Scientist: What is the target?

Colleague: A DUF5405 family protein from Rahnella, possibly just one domain of it. The site in question is a patch of strands and neighbouring loops.

Scientist: The target sequence is: MRIEIDNKWVITSDKFQFILQEKGIAKSGKNEGEEVLKNASFHSKMDSLLRSLIMKEVRDSDVTSLREMDAKIDRVCMEISKTFTHLTAEQLSAEDA

The starting binder, a nanobody, is: QVQLVESGGGLVQAGGSLRLSCAASGLTFSDDVMGWFRQAPGKEREFVAAIDWNGGTLYADSVKGRFTISRDNSKNTQYLQMNSLKPEDTAVYYCAALGYYDPRDPGGWDYWGQGTQVTVSS

The predicted pose of the binder on its target:
Amino acid sequence: MRIEIDNKWVITSDKFQFILQEKGIAKSGKNEGEEVLKNASFHSKMDSLLRSLIMKEVRDSDVTSLREMDAKIDRVCMEISKTFTHLTAEQLSAEDA
Amino acid sequence: QVQLVESGGGLVQAGGSLRLSCAASGLTFSDDVMGWFRQAPGKEREFVAAIDWNGGTLYADSVKGRFTISRDNSKNTQYLQMNSLKPEDTAVYYCAALGYYDPRDPGGWDYWGQGTQVTVSS
């Protein structure tokens, strides 16, 4: 299984676990300067993975109030939902064009 | 620079236990993944286990329930506790750090130790 969310997050799985990774630029090592999948975390359940994703988005954001945090959580949840609803994602993309 | 040093390998009877250690130096701490791979003679290097910064773990099917990976972030060290060892576990075990791709793919890891031999006799 391979699922991308918001062109930033990649979810893969094997028969036992889910792996959450983030697209980014390698800062060191043999792949320095190249786009890689980094910050891997391992989860036995999808809900744990999605909570981790949401918390990373909120923690790393520039929000300065509870109202902004709530709005950020809503936006992240919407991007997750679009990944699981192809018709909805296509409709939203057409409206943004 | 970055160095990974394994220890704890050796000869053990089937059904026995070993604990491998891998001390890392020169790494810049972040949300890095650490892991273990093994290579038996005439075979490709295969994934054994990985651990994320927060203690989340991933295991190969063949070792799940028998092996336990752990880490001590204050010492920059990871451990592999190997229980109920079988002759088919005989291999050179490699510590790995900084996995950028699929952690189960050896090609996705930047840093490797020299390896430590584990031999399980029947």
């Amino acid at each position: 299984m391979r699922i991308e969310i918001d062109n930033k997050w990649v979810i893969t799985s094997d028969k036992f676990q889910f792996i959450l990774q983030e697209k980014g630029i390698a800062k060191s090592g043999k792949n320095e300067g190249e786009e890689v999948l980094k910050n891997a975390s391992f989860h036995s359940k999808m809900d744990s993975l999605l909570r981790s994703l949401i918390m990373k988005e909120v923690r790393d954001s520039d929000v300065t109030s509870l109202r902004e945090m709530d709005a950020k959580i809503d936006r992240v949840c919407m991007e997750i939902s679009k990944t699981f609803t192809h018709l909805t994602a296509e409709q939203l993309s057409a409206e943004d064009a | 620079q970055v160095q990974l040093v394994e220890s704890g390998g050796g000869l053990v009877q089937a059904g026995g236990s070993l604990r491998l250690s891998c001390a890392a130096s020169g790494l810049t701490f972040s949300d890095d993944v650490m892991g273990w791979f093994r290579q038996a003679p005439g075979k490709e290097r295969e994934f054994v286990a990985a651990i994320d910064w927060n203690g989340g773990t991933l295991y190969a099917d063949s070792v799940k329930g028998r092996f336990t990976i752990s880490r001590d972030n204050s010492k920059n060290t990871q451990y592999l506790q190997m229980n109920s060892l079988k002759p088919e576990d005989t291999a050179v075990y490699y510590c790995a750090a900084l996995g950028y791709y699929d952690p189960r793919d050896p090609g996705g890891w930047d840093y490797w130790g020299q390896g430590t031999q584990v031999t399980v006799s029947s």

Colleague: Numbering runs sequentially along each chain, with no antibody scheme. Every structure and binding outcome here is a prediction, unsupported by affinity measurements. Mutations are always in the binder, and each round starts from the best design so far.

Scientist: Take Arg104Ser, in CDR3. The starting binder has no reliable pose, so the arginine's contacts are unknown. Would the mutant be predicted to hold the target more firmly?

Colleague: No, less firmly, so arginine stays. Serine removes a long, positive side chain, but the pose remains uncertain and no contact explains the decline.

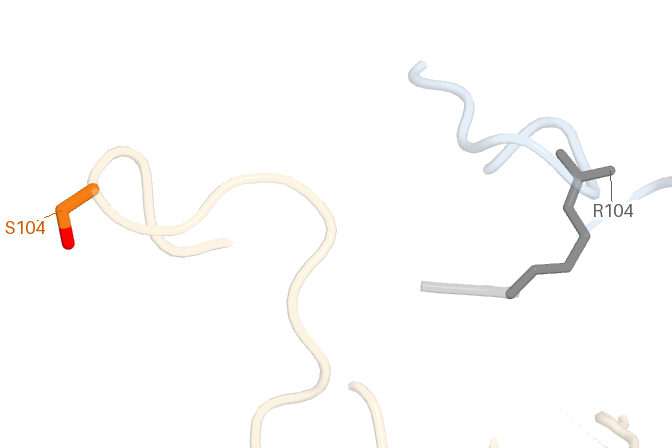
Arg104Ser, with the old binder laid onto the new pose, shows the old side chain in gray and the new in orange, while target residues, blue in close-ups, are too distant to draw. These views use one predicted model apiece and draw its polar contacts as dashes; the text counts only contacts that most of the models share.

Scientist: Pro103, next door, also has no known partner. Is predicted binding better after Pro103Leu, or not?

Colleague: Better, yes, and leucine is carried forward. A credible pose appears, with leucine against the target's Phe42. A hydrophobic side chain suits that ring, though the gain could also come from the loop settling differently.

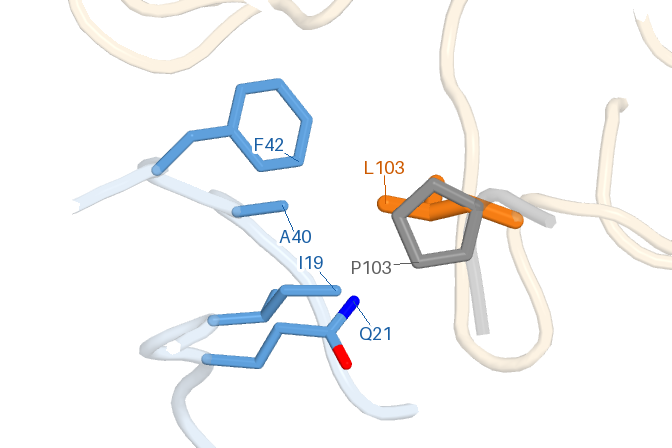
Pro103Leu is shown with the target's Ile19, Gln21, Ala40 and Phe42.

Scientist: Tyr101 in CDR3 rests on the target's Leu37, and their backbones share a hydrogen bond. Would dropping Tyr101Asp mean missing a better predicted binder?

Colleague: Yes, keep it; modelled binding improves. The backbone pairing survives, aspartate's side chain bonds to Leu37's backbone, and its own backbone bonds to the target's Gln21. The binder's Gly107 gains a bond to the target's Lys30, while the binder's Tyr100 leaves Leu37. A short hydrogen-bond acceptor probably suits this exposed strand backbone better than a bulky ring.

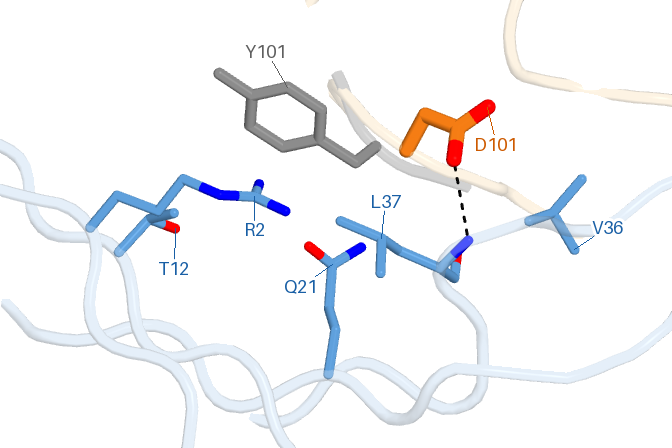
Tyr101Asp is shown with the target's Arg2, Thr12, Gln21, Val36 and Leu37.

Scientist: In CDR3, Arg104 now forms a salt bridge with the target's Asp14, and Asp110 lies against the target's Gly29. With Arg104Lys and Asp110Ser, would the predicted hold be firmer?

Colleague: Yes, firmer, and both are kept. Lysine preserves the salt bridge. Serine stays against Gly29 and adds a hydrogen bond to the backbone of the target's Lys30. That bond may help, but neither mutation can be credited alone.

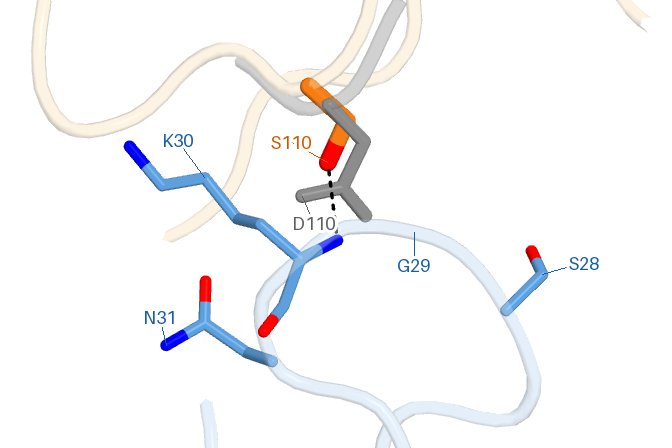
Asp110Ser is shown with the target's Ser28, Gly29, Lys30 and Asn31.

Scientist: Gly107 in CDR3 bonds through its backbone to the target's Lys30. Is computed binding better after Gly107Arg?

Colleague: Not better; essentially unchanged, so glycine stays. The bond disappears and arginine finds no lasting partner, which suggests that bond contributes little.

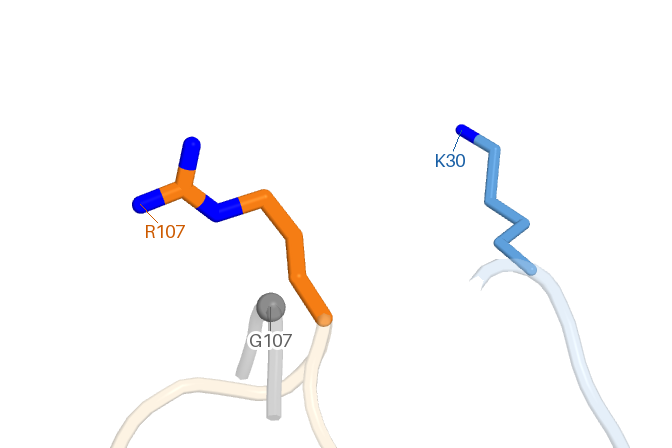
Gly107Arg is shown with the target's Lys30.

Scientist: Ser110 touches the target's Gly29 and bonds to its Lys30 backbone. I'm tempted to skip Ser110Gln. Would I miss a better binder?

Colleague: No, it's predicted to bind about the same, and serine remains. The longer glutamine bonds to the target's Asn31 instead. Elsewhere, the binder's Tyr111 gains a bond to the target's Ser28, while the binder's Tyr100 loses Asn31, among other shifts. The exchanges seem to cancel.

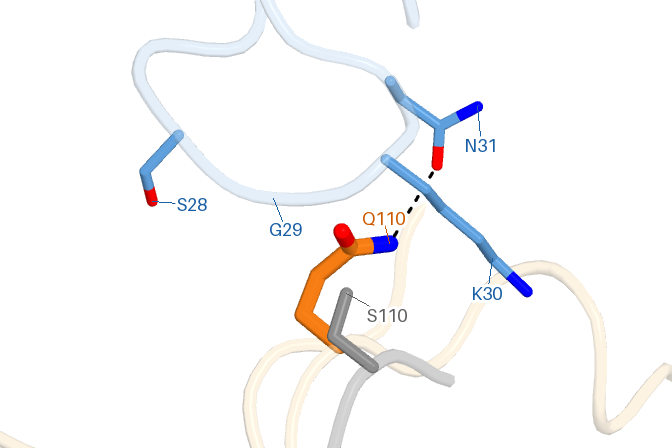
Ser110Gln is shown with the target's Ser28, Gly29, Lys30 and Asn31.

Scientist: Asp52 in CDR2 sits against the target's Ser41 and Phe42, hydrogen bonding to Phe42's backbone. Would Asp52Ile give a firmer hold in the model?

Colleague: No, a far weaker one, so aspartate stays. The binder no longer has a dependable pose. Isoleucine's branched side chain cannot hydrogen bond, so it probably removes an anchor and may crowd the strand.

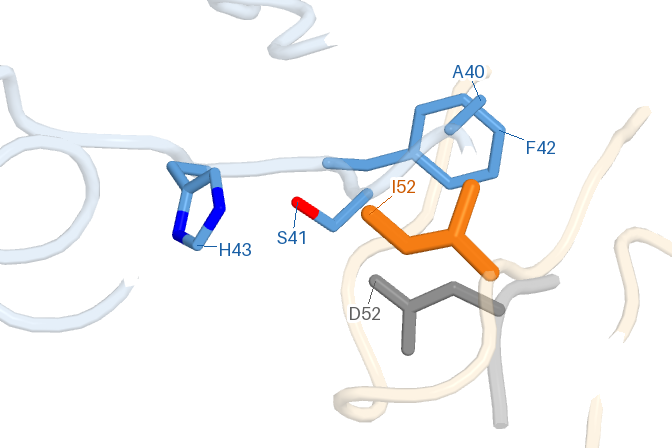
Asp52Ile, laid onto the earlier design's pose, is shown with the target's Ala40, Ser41, Phe42 and His43.

Scientist: Val33 in CDR1 contacts the target's Ala40 and Phe42, and Leu103 also meets Phe42. Is predicted binding better after Val33Ile with Leu103Pro, or not?

Colleague: Not better; about level, and neither is adopted. Both new residues keep those contacts, apparently because they too are nonpolar. So leucine at 103 isn't indispensable in this background, despite its earlier benefit.

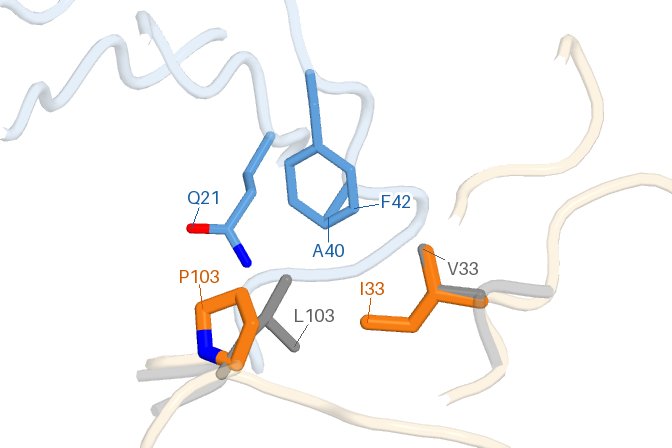
Leu103Pro and Val33Ile are shown with the target's Gln21, Ala40 and Phe42.

Scientist: Tyr111 in CDR3 only grazes the target's Ser28 and Gly29. Would leaving out Tyr111Met cost us a better binder?

Colleague: No, drop it; predicted binding declines. Methionine makes no stable contact, and the binder's Val33 and Tyr100 lose the target's Ala40 and Asn31, respectively. Those losses also accompany the harmless Ser110Gln, so they hardly explain this. Perhaps the tyrosine helps hold CDR3 in shape.

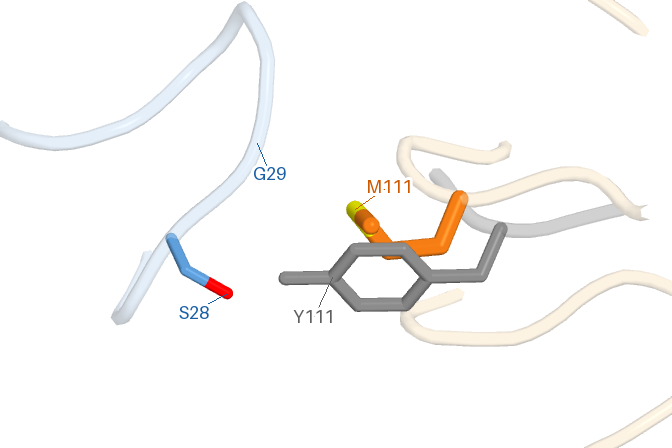
Tyr111Met is shown with the target's Ser28 and Gly29.

Scientist: Back to Val33, against the target's Ala40 and Phe42. Would Val33Pro be expected to grip more firmly?

Colleague: No, about as firmly as before, so valine stays. Proline covers the same residues, and the binder's Asp32 gains a bond to the backbone of the target's Asn39. A modest nonpolar side chain seems sufficient here.

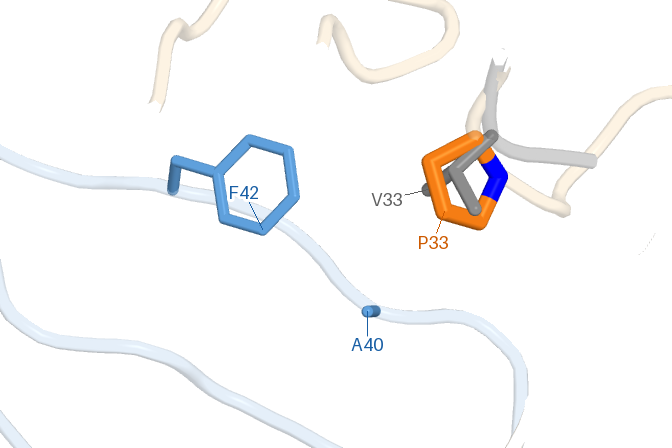
Val33Pro is shown with the target's Ala40 and Phe42.

Scientist: Gly107 still has its backbone bond to the target's Lys30. Does Gly107Trp make modelled binding better, or not?

Colleague: It's much the same, and glycine remains. The bond persists, but the ring gains no contact. As with arginine, the side chain seems to have nothing to engage.

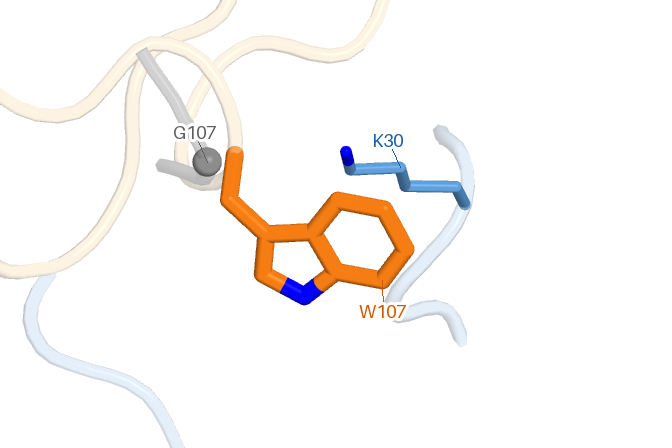
Gly107Trp is shown with the target's Lys30.

Scientist: Asp101 bonds to the target's Gln21 and Leu37 and rests against its Val36. If I set Asp101Asn aside, am I missing a better binder?

Colleague: No, predicted binding is comparable, so aspartate stays. Asparagine reproduces every contact. Shape and hydrogen bonding therefore appear to matter more here than negative charge.

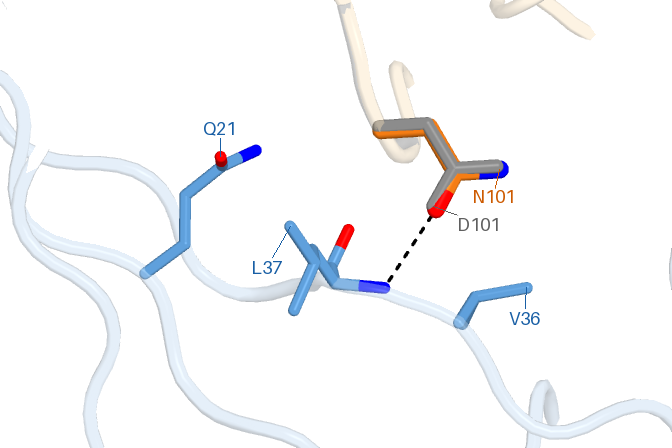
Asp101Asn is shown with the target's Gln21, Val36 and Leu37.

Scientist: Tyr59 in CDR2 brushes the target's Asp14, while Ser110 meets the target's Gly29 and Lys30. With Tyr59Lys and Ser110Thr, would the computed hold be tighter?

Colleague: No, about as tight, and neither is retained. Lysine forms no lasting salt bridge. Threonine loses the Lys30 bond and only skims the target's Ser28 and Gly29, and the binder's Tyr100 loses the target's Asn31. As glutamine also suggests, that Lys30 bond looks dispensable.

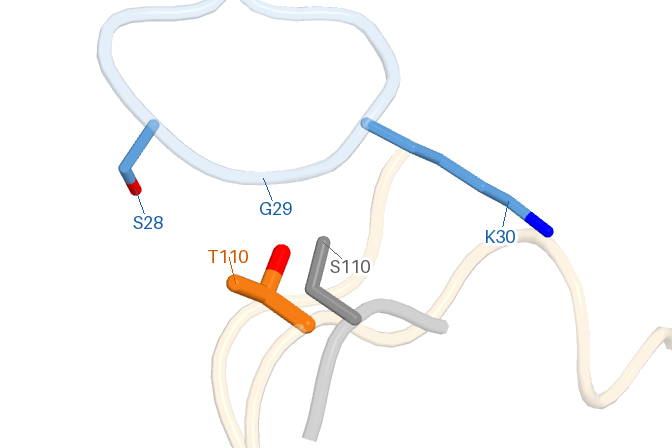
Ser110Thr is shown with the target's Ser28, Gly29 and Lys30.

Scientist: Gly99 in CDR3 is just within reach of the target's Leu37. Is predicted binding better after Gly99Ala?

Colleague: Not better; unchanged, so glycine stays. Alanine's contact is equally faint, although the binder's Leu103 picks up the target's Ala40. The methyl group seems to fit without filling anything useful.

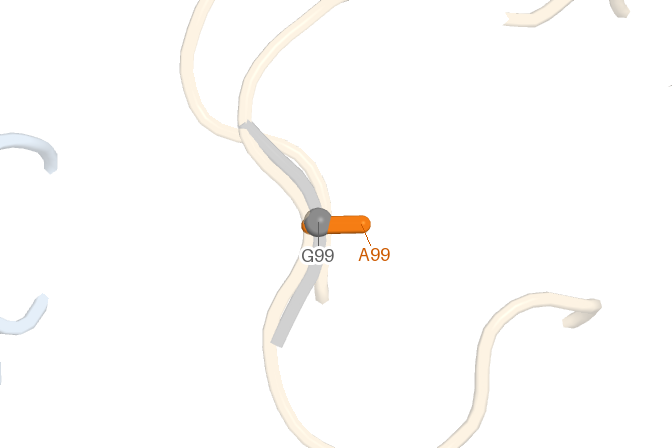
Gly99Ala is shown with no target residue near enough to draw.

Scientist: Gly56 in CDR2 lightly touches the target's Phe42, as Tyr111 does the target's Ser28 and Gly29. Would dropping Gly56Arg with Tyr111Trp mean missing a better binder?

Colleague: No, drop them; predicted binding falls sharply. No trustworthy pose remains. Both add bulk, and glycine may permit a turn that arginine disfavors, but either mutation or both could be responsible.

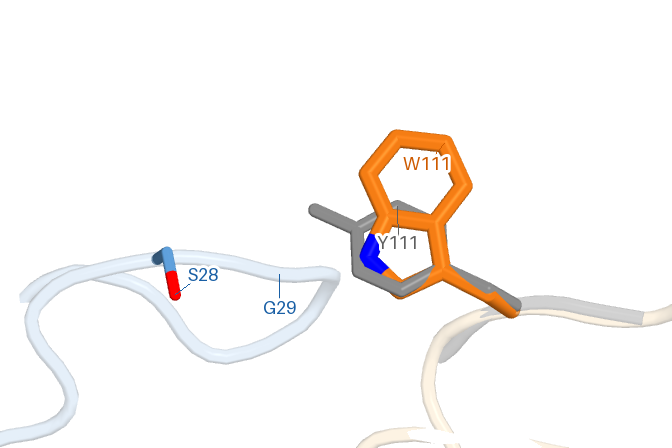
Tyr111Trp, laid onto the earlier design's pose, is shown with the target's Ser28 and Gly29.

Scientist: Thr57 in CDR2 bonds through its backbone to the target's Gln17, and Tyr59 brushes the target's Asp14. Would Thr57Ser with Tyr59Lys be predicted to hold more firmly?

Colleague: No, about as firmly, so both are left behind. Serine keeps the bond, which needs no particular side chain, and lysine stays at the fringe of Asp14. Nearby opposite charges don't guarantee a salt bridge.

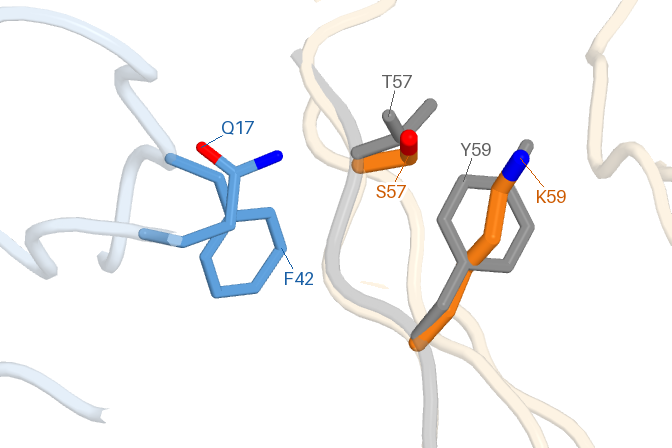
Thr57Ser and Tyr59Lys are shown with the target's Gln17 and Phe42.

Scientist: Starting again from Thr57 and its backbone bond to the target's Gln17, is modelled binding better after Thr57Trp, or not?

Colleague: Better, yes, and tryptophan is kept. The bond remains, and the ring now lies against the target's Phe16 and Gln17. It probably buries surface that threonine and serine are too small to cover.

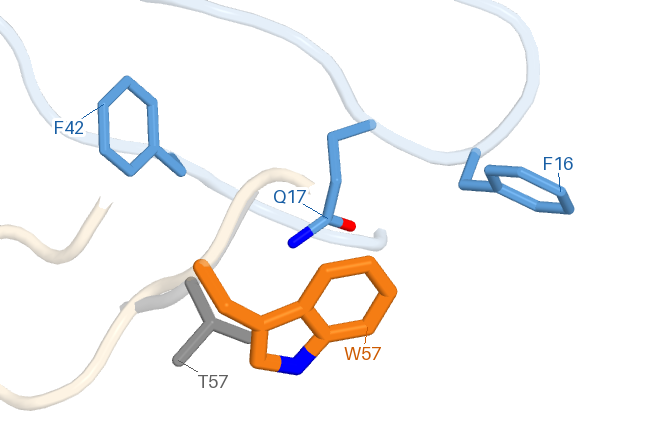
Thr57Trp is shown with the target's Phe16, Gln17 and Phe42.

Scientist: Which design comes out best overall?

Colleague: That one, carrying Thr57Trp, Tyr101Asp, Pro103Leu, Arg104Lys and Asp110Ser. It is predicted to bind far better than the start, though its modelled interface is only moderately certain. Its sequence is: QVQLVESGGGLVQAGGSLRLSCAASGLTFSDDVMGWFRQAPGKEREFVAAIDWNGGWLYADSVKGRFTISRDNSKNTQYLQMNSLKPEDTAVYYCAALGYDDLKDPGGWSYWGQGTQVTVSS

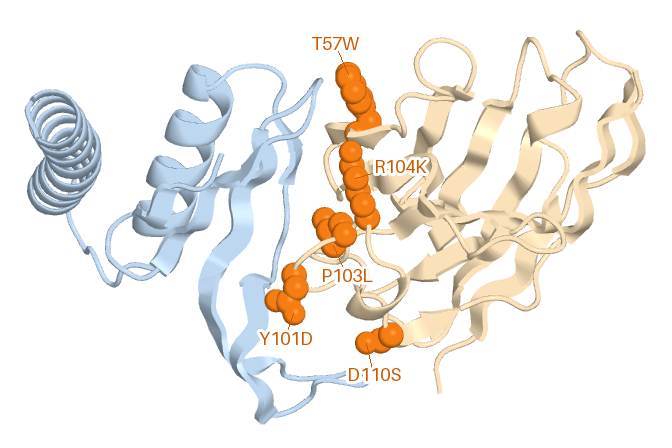
The whole final complex shows the target in pale blue, the binder in pale orange, and side chains differing from the start as orange spheres.

Scientist: So what does this target want from a binder?

Colleague: The predictions favor nonpolar cover for the target's Phe42, supplied by the binder's Val33, Ala50, Leu58 and Leu103, with some freedom at 33 and 103. They also favor short polar side chains that bond to the target's strand backbone: aspartate at binder position 52, and aspartate or asparagine at 101.

Around that core, they favor tryptophan at binder position 57, against the target's Phe16 and Gln17, and a positive side chain at 104, facing the target's Asp14. The binder's Tyr100, never varied, spans the target's Ala26, Asn31, Val36 and Lys38. Small or neutral polar residues suit binder position 110, and tyrosine is preferred at 111, where it finally bonds to the target's Gly29 backbone.

Scientist: And what should I avoid?

Colleague: The predictions disfavor isoleucine at binder position 52, methionine at 111, Gly56Arg combined with Tyr111Trp and, in the starting background, serine at 104. Extra size at 99 or 107 brings no predicted gain. Bulk appears worthwhile only where it finds target surface to cover and leaves the anchoring hydrogen bonds intact.